# Tuning a minibinder against a DUF2513 protein

The target is a DUF2513 domain-containing protein from Alphaproteobacteria. Its binding site spans several strands, the loops beside them and parts of nearby helices.

Target sequence: MTTPLIRDMDLIRELMLKIEGGERTFNVLSSDVAAAIGVPTEGAQTHEEAEKLRYHLDLLVKGGFIEVTDYLGGVTEVEAITWEGHDFLDSIRDPVVWAKTKDGIKSAGGFTFDLLKALAKGFIKKQVEERTGIAL

Starting binder, 74 residues: SSKELIEKRTKGMAKYLAKKKLAEEYGVDEDDVEILDIEDLEIIKMKYGKEAKFNAVYKINGKIYIAEMEFYER

Backbone model:
């Protein structure tokens, strides 16, 4: 049975935050295959989990947020965060804004990076106005 | 280092793929195929995946061979 290819908003955020925080090397190989090639991984990663991770890294690449090198043997190395990737990070970093943004995405009935950024910018603007008393 | 991990993973996967294919071609168990070396390994990035090309030096039934191998990974 093939795992559904469904976007996980929290995983997208978590990956970008990890990359910003210095994580550059991602293992997209299941633990059983890693062991079979003689280079086992720490922890357990099922085929489904590896596939989900691979899919989300690819979404970030195709979305224009990161640049990567894919190596044989299930290693993806992040080479850069793009300008759009940094803008996206600014939109998703605050957990209160993120929670509101997720709720807005559910209400809109769909997900695009453009919609996410627009909602987050609106909630950030409102938050700044509340804290400073300055109308933006 | 990440460079060392990448080299180990790349070579490990190349050996794994070569062992499986050679066992199938020769009609033997994978345990009967010994990969002695992987030479001239080249990864070619393609639009929808990547291609690995290399020479495998291997041993089957006490005899040593070399073969050019090519694999595509999405």

All structures and effects here come from computer predictions, so real binding could differ.

At the start, the binder's first helix lies against target Ile37, Val39 and the stretch from Tyr71 to Glu77, while its strands reach target Asp70 and Leu72. Each trial mutates the best design so far, called the template, and is compared with it.

## Isoleucine 6 to valine, methionine 13 to glutamine

What do these two mutations in the first helix do? They are predicted to diminish binding sharply. Ile6 rests on target Tyr71 and Val75, and Met13 on target Leu29, Ile37, Leu72 and Gly73. The mutant cannot be placed reliably, so its contacts are unknown. Losing hydrophobic surface is a plausible cause, and the template stays.

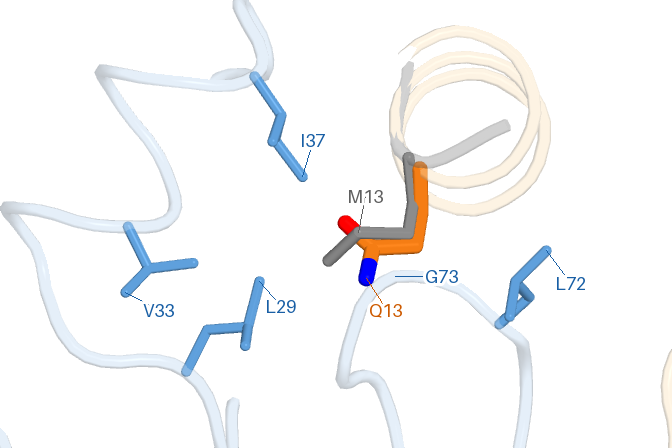
Methionine 13 to glutamine near target Leu29, Ile37 and Leu72, with the old side chain gray, the new one orange and target residues blue. These views use one predicted model apiece and draw its polar contacts as dashes; some don't hold up in repeat predictions, and the text doesn't count them.

## Isoleucine 43 to valine

How does a shorter side chain fare in the second strand? Affinity is expected to stay about the same. Ile43 touches target Leu72, whereas valine makes no lasting contact, suggesting that this touch contributes little. Isoleucine remains.

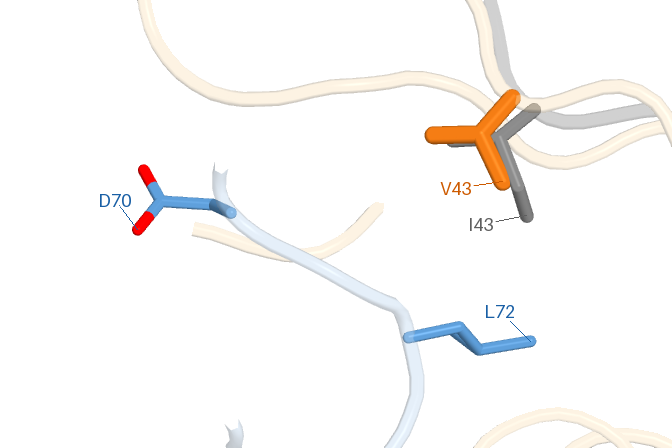
Isoleucine 43 to valine beside target Asp70 and Leu72.

## Arginine 9 to glutamine, leucine 41 to methionine

What follows from pairing a helix mutation with a loop mutation? The pair is expected to enhance affinity and joins the template. Gln9 keeps arginine's hydrogen bonds to target Asn27 and the Gly73 backbone, and leans on target Leu29 instead of Val39 and Val75. Met41 reaches target Leu72, which leucine does not steadily touch. Either could explain the gain.

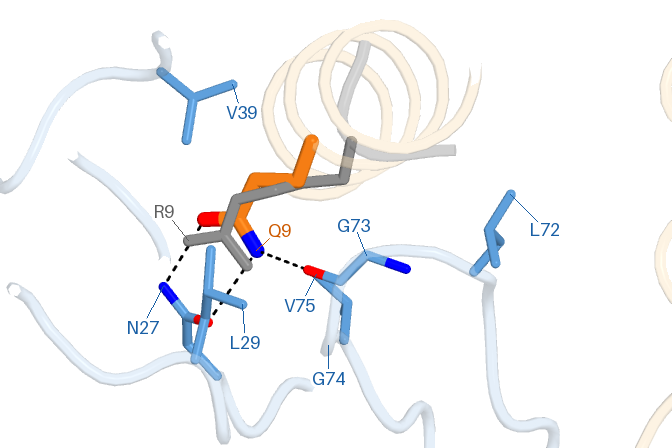
Arginine 9 to glutamine among target Asn27, Leu29, Val39 and Gly73.

## Isoleucine 6 to alanine, alanine 14 to isoleucine

What if these helix residues trade identities? Predicted binding diminishes, and the template is unchanged. Ala6 still meets target Tyr71 and Val75 but loses Glu77. Ile14 presses on target Leu72, while binder Thr10 loses a hydrogen bond and its packing there. The bulk may be less useful in its new place.

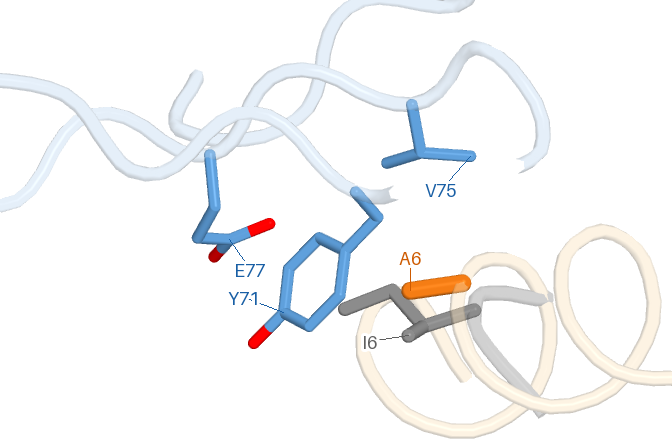
Isoleucine 6 to alanine near target Tyr71, Val75 and Glu77.

## Threonine 10 to serine

What does removing one methyl group from the helix do? It is predicted to boost binding, so Ser10 is carried forward. Serine keeps the hydroxyl's hydrogen bond to the backbone of target Leu72 but gives up threonine's packing on that residue. A smaller side chain may sit more easily this close to the target's loop.

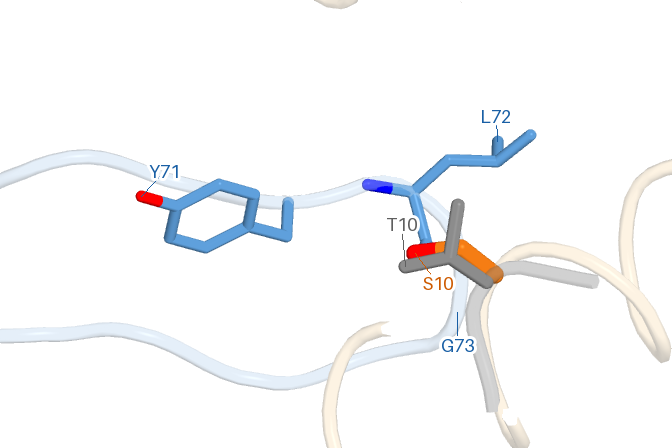
Threonine 10 to serine beside target Tyr71, Leu72 and Gly73.

## Isoleucine 6 to glutamate, alanine 14 to threonine

How do two polar residues fare in the helix? They are expected to reduce affinity and are dropped. Glu6 retains target Tyr71 and Val75 but loses Glu77, possibly through charge repulsion. Thr14, like alanine, only grazes target Leu72. Binder Ser2 and Ser10 also lose hydrogen bonds to the target.

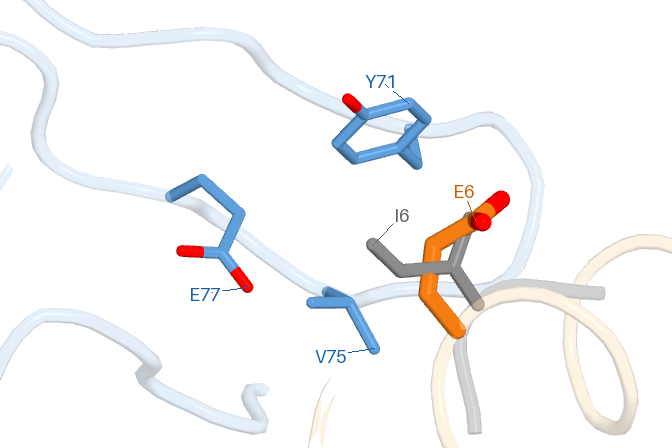
Isoleucine 6 to glutamate near target Tyr71, Val75 and Glu77.

## Isoleucine 6 to alanine, alanine 52 to leucine

What comes of shrinking a helix residue and enlarging one in the third strand? A large reduction in affinity is expected, so neither is kept. Ala6 again loses target Glu77. Leu52 touches target Leu72 as alanine does, but binder Lys45 and Lys50 let go of target Val68 and Asp70. Leucine may be wedging the strands away, though its effect is not isolated.

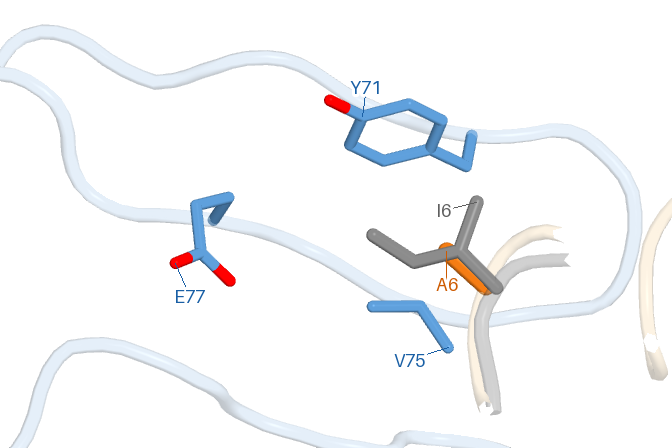
Isoleucine 6 to alanine against target Tyr71, Val75 and Glu77.

## Glutamine 9 to leucine

How does a hydrophobic side chain do at this helix position? It is predicted to diminish binding, and glutamine stays. Leu9 lies against target Val39, Gly73 and Val75 but cannot form glutamine's hydrogen bonds to target Asn27 and Gly73. Those bonds appear to be worth more than the new packing.

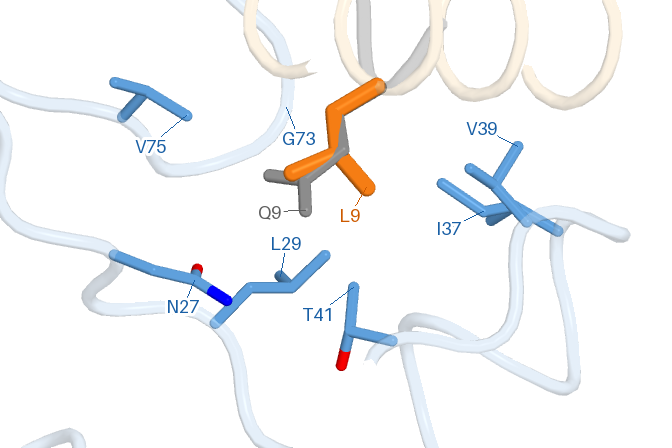
Glutamine 9 to leucine among target Asn27, Val39, Gly73 and Val75.

## Alanine 14 to valine, lysine 45 to methionine

What is the effect of more hydrophobic residues in the helix and second strand? Expected affinity is reduced, and both are set aside. Val14 only brushes target Leu72, much like alanine. Met45 gives up lysine's hydrogen bond to the target Val68 backbone and most of its contact with target Thr69. The loss cannot be assigned to either mutation.

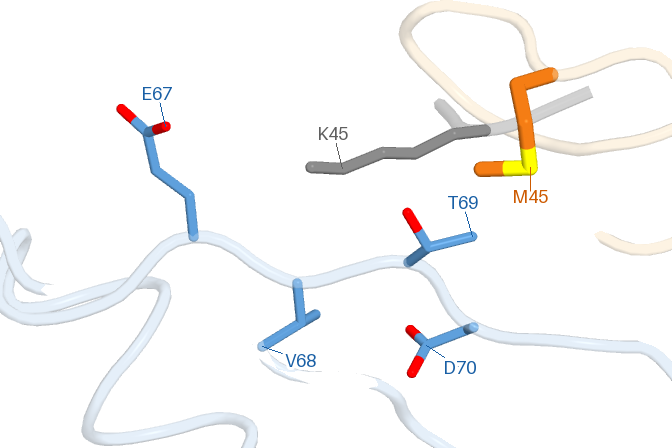
Lysine 45 to methionine near target Val68, Thr69 and Asp70.

## Lysine 50 to serine, glutamate 73 to isoleucine

What happens when the third and fourth strands each lose a charge? Together the mutations are predicted to boost binding, and both enter the template. Ser50 keeps lysine's contact with target Asp70 and adds a hydrogen bond to its backbone. Binder Glu73 has no stable partner, whereas Ile73 covers target Asp70, Tyr71 and Leu72. Both the added packing and the removal of an acid near Asp70 could help.

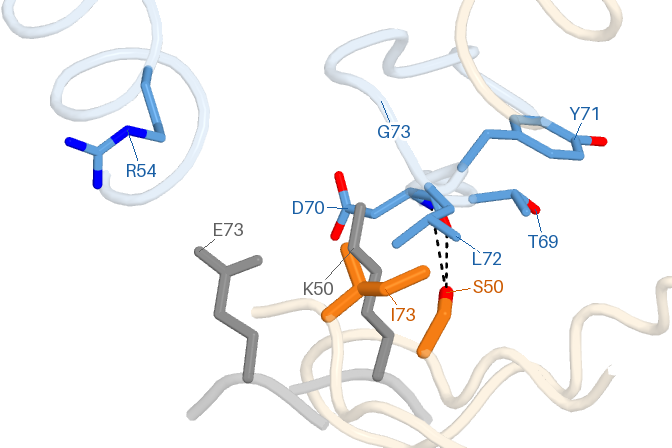
Lysine 50 to serine and glutamate 73 to isoleucine beside target Asp70, Tyr71 and Leu72.

## Methionine 41 to leucine, arginine 74 to glutamine

How does the binder respond to these two loop mutations? Little change in binding is predicted, so the template stands. Leu41 loses most of methionine's contact with target Leu72. Gln74 removes a positive charge near target Arg54 but finds no partner. The effects may be small, or may cancel.

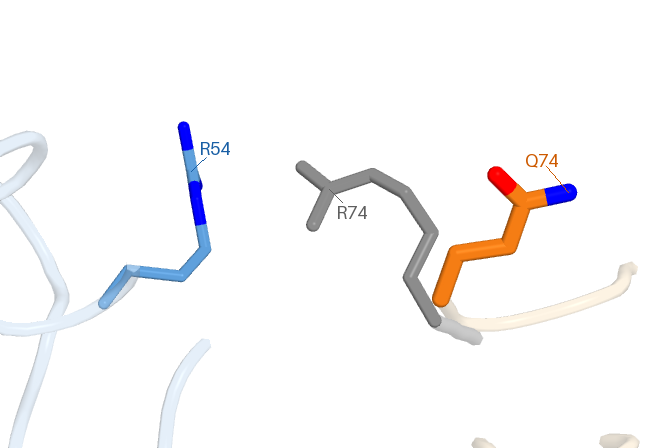
Arginine 74 to glutamine near target Arg54.

## Leucine 5 to phenylalanine

What does an aromatic ring do early in the helix? It is expected to reduce affinity, and leucine is retained. Both side chains rest on target Asn27 and Val75, so the contacts do not explain the decline.

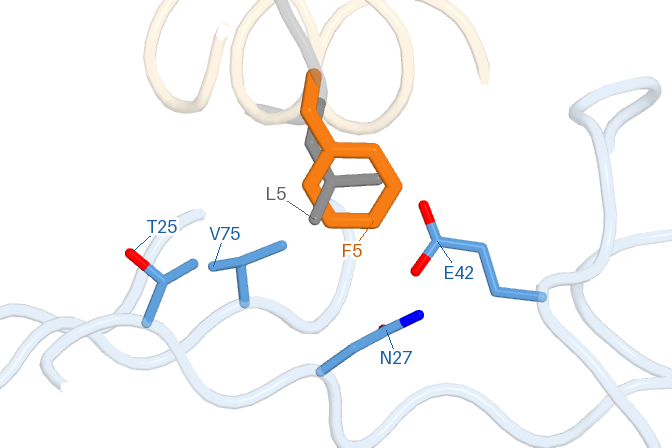
Leucine 5 to phenylalanine near target Asn27 and Val75.

## Serine 2 to proline

How does proline fare at the start of the helix? Predicted binding is essentially unchanged, and serine stays. Both residues touch target Thr25, and a helix's first turn generally accommodates proline well.

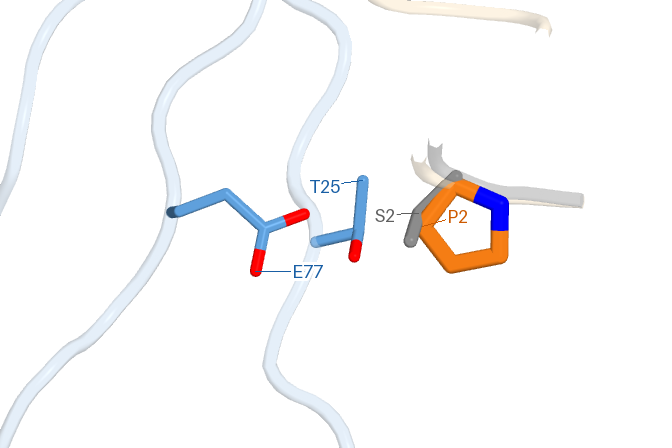
Serine 2 to proline near target Thr25 and Glu77.

## Serine 2 to valine, glutamine 9 to methionine

What if two polar helix residues become hydrophobic? This is predicted to diminish binding greatly, and the pair is discarded. Val2 keeps the contact with target Thr25. Met9 trades both of glutamine's hydrogen bonds for packing on target Val39 and Val75. Binder Leu5 also loses target Asn27 and Val75, suggesting that this end of the helix sits less snugly.

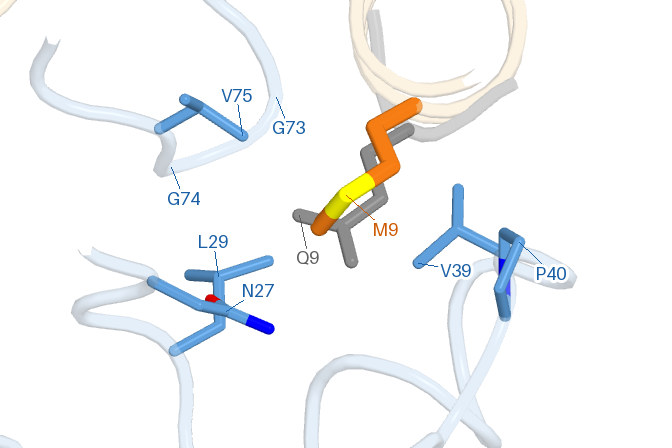
Glutamine 9 to methionine among target Asn27, Val39, Gly73 and Val75.

## Lysine 8 to arginine, serine 50 to alanine

What do these helix and strand mutations change? Affinity is expected to hold roughly steady, and neither is adopted. Arg8 adds target Val39 to lysine's contact with Pro40, while Ala50 loses the hydrogen bond to target Asp70. That bond is either dispensable or offset by the added contact.

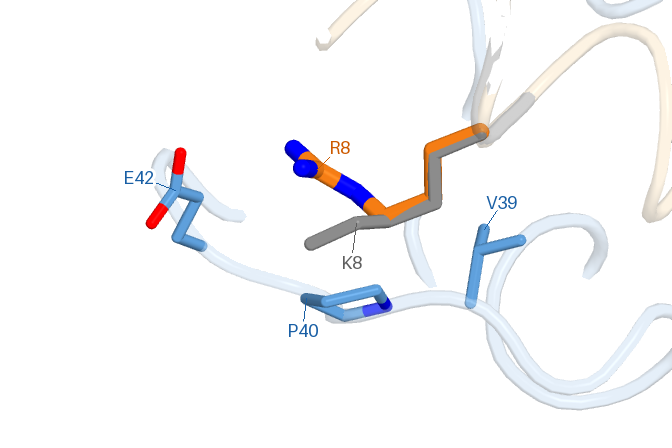
Lysine 8 to arginine beside target Val39 and Pro40.

## Lysine 45 to methionine

What does this strand mutation do alone? It leaves predicted binding about level, and lysine remains. Met45 loses the hydrogen bond to the target Val68 backbone, while binder Arg74 gains salt bridges to target Asp58 and Asp70, which may compensate.

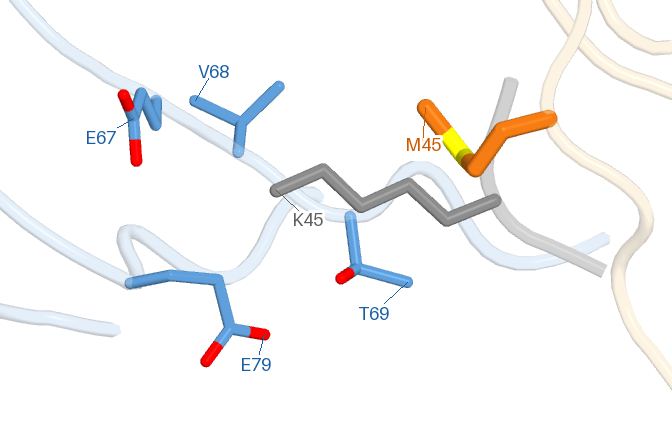
Lysine 45 to methionine beside target Val68 and Thr69.

## Glutamine 9 to methionine

How does this helix mutation fare by itself? It is expected to reduce affinity and is not kept. Met9 spreads across target Leu29, Val39, Thr41, Gly73 and Val75, but the hydrogen bonds to target Asn27 and Gly73 disappear. As with leucine, broader packing seems a poor substitute.

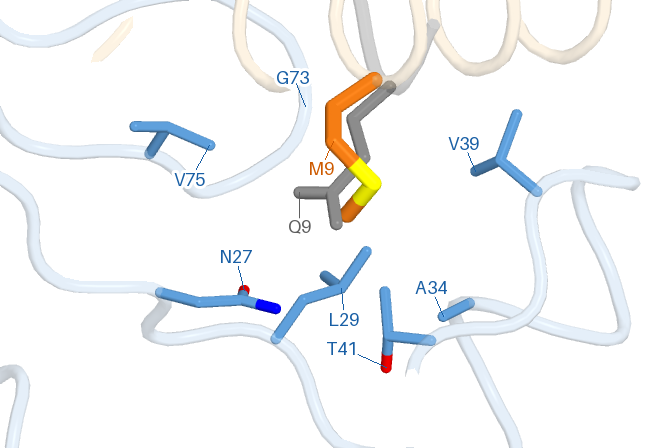
Glutamine 9 to methionine among target Asn27, Leu29, Val39 and Gly73.

## Glutamine 9 to threonine, glycine 12 to tyrosine

What results from shortening one helix residue and enlarging another? Predicted binding diminishes steeply, so the template stays. Thr9 touches target Leu29, Ile37 and Gly73 without glutamine's hydrogen bonds. Tyr12 lies on target Ala36 and Ile37, where glycine makes hardly any contact. Binder Ser10 and Ser50 lose their hydrogen bonds too, hinting that the interface has shifted.

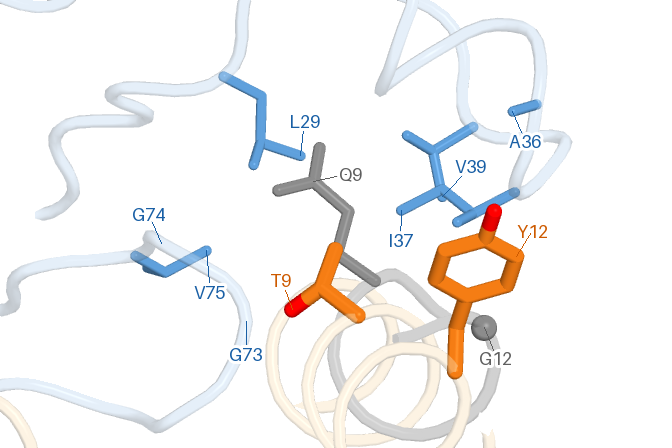
Glutamine 9 to threonine and glycine 12 to tyrosine near target Leu29, Ala36, Ile37 and Gly73.

## Glutamine 9 to tyrosine, arginine 74 to methionine

How does a ring in the helix combine with an uncharged final residue? The pair is expected to reduce affinity and is left out. Tyr9 packs widely and hydrogen-bonds to the target Pro40 backbone, but no longer to target Asn27 or Gly73. Met74 removes the like charge near target Arg54 and only skims the surface. The lost bonds are a likely cause, although neither mutation is tested alone.

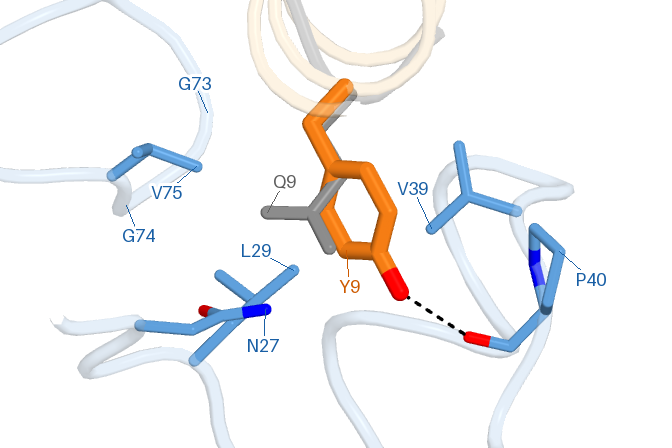
Glutamine 9 to tyrosine among target Asn27, Val39, Pro40 and Gly73.

## The resulting design

The best design carries Gln9, Ser10, Met41, Ser50 and Ile73. It is predicted to bind far better than the starting binder, with a confidently modelled interface.

Its sequence is: SSKELIEKQSKGMAKYLAKKKLAEEYGVDEDDVEILDIEDMEIIKMKYGSEAKFNAVYKINGKIYIAEMEFYIR

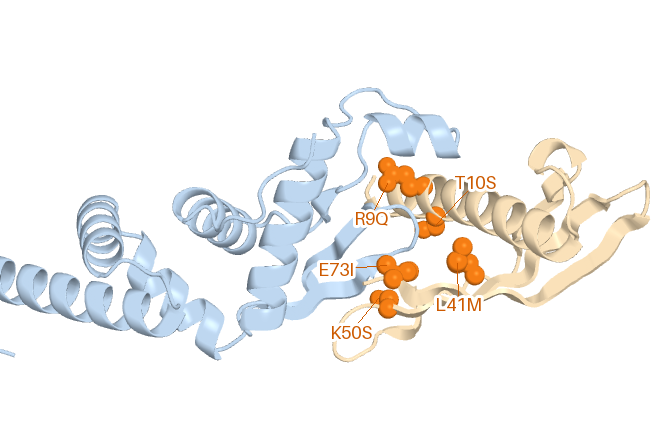
The final complex, with the target pale blue, the binder pale orange and side chains that differ from the start as orange spheres.

## What this target wants

The predictions favor a binder that surrounds target Leu72 and bonds to the nearby backbone. Binder position 9 suits glutamine, whose amide links target Asn27 and Gly73. Position 10 prefers serine to threonine for its hydrogen bond to the target Leu72 backbone.

Around these polar anchors, the favored design places hydrophobic binder residues: Leu5 and Ile6 on target Val75, Met13 and Tyr16 on target Ile37, and Met41, Ala52 and Ile73 on target Leu72. Binder Ser50 bonds to target Asp70. Positions 2, 8, 43 and 45 appear more tolerant.

The predictions argue against trading the hydrogen bonds at position 9 for extra packing, and against phenylalanine at position 5. Replacing Ile6 or Met13 and adding bulk at positions 12, 14 or 52 also look unfavorable, though that evidence comes only from paired mutations.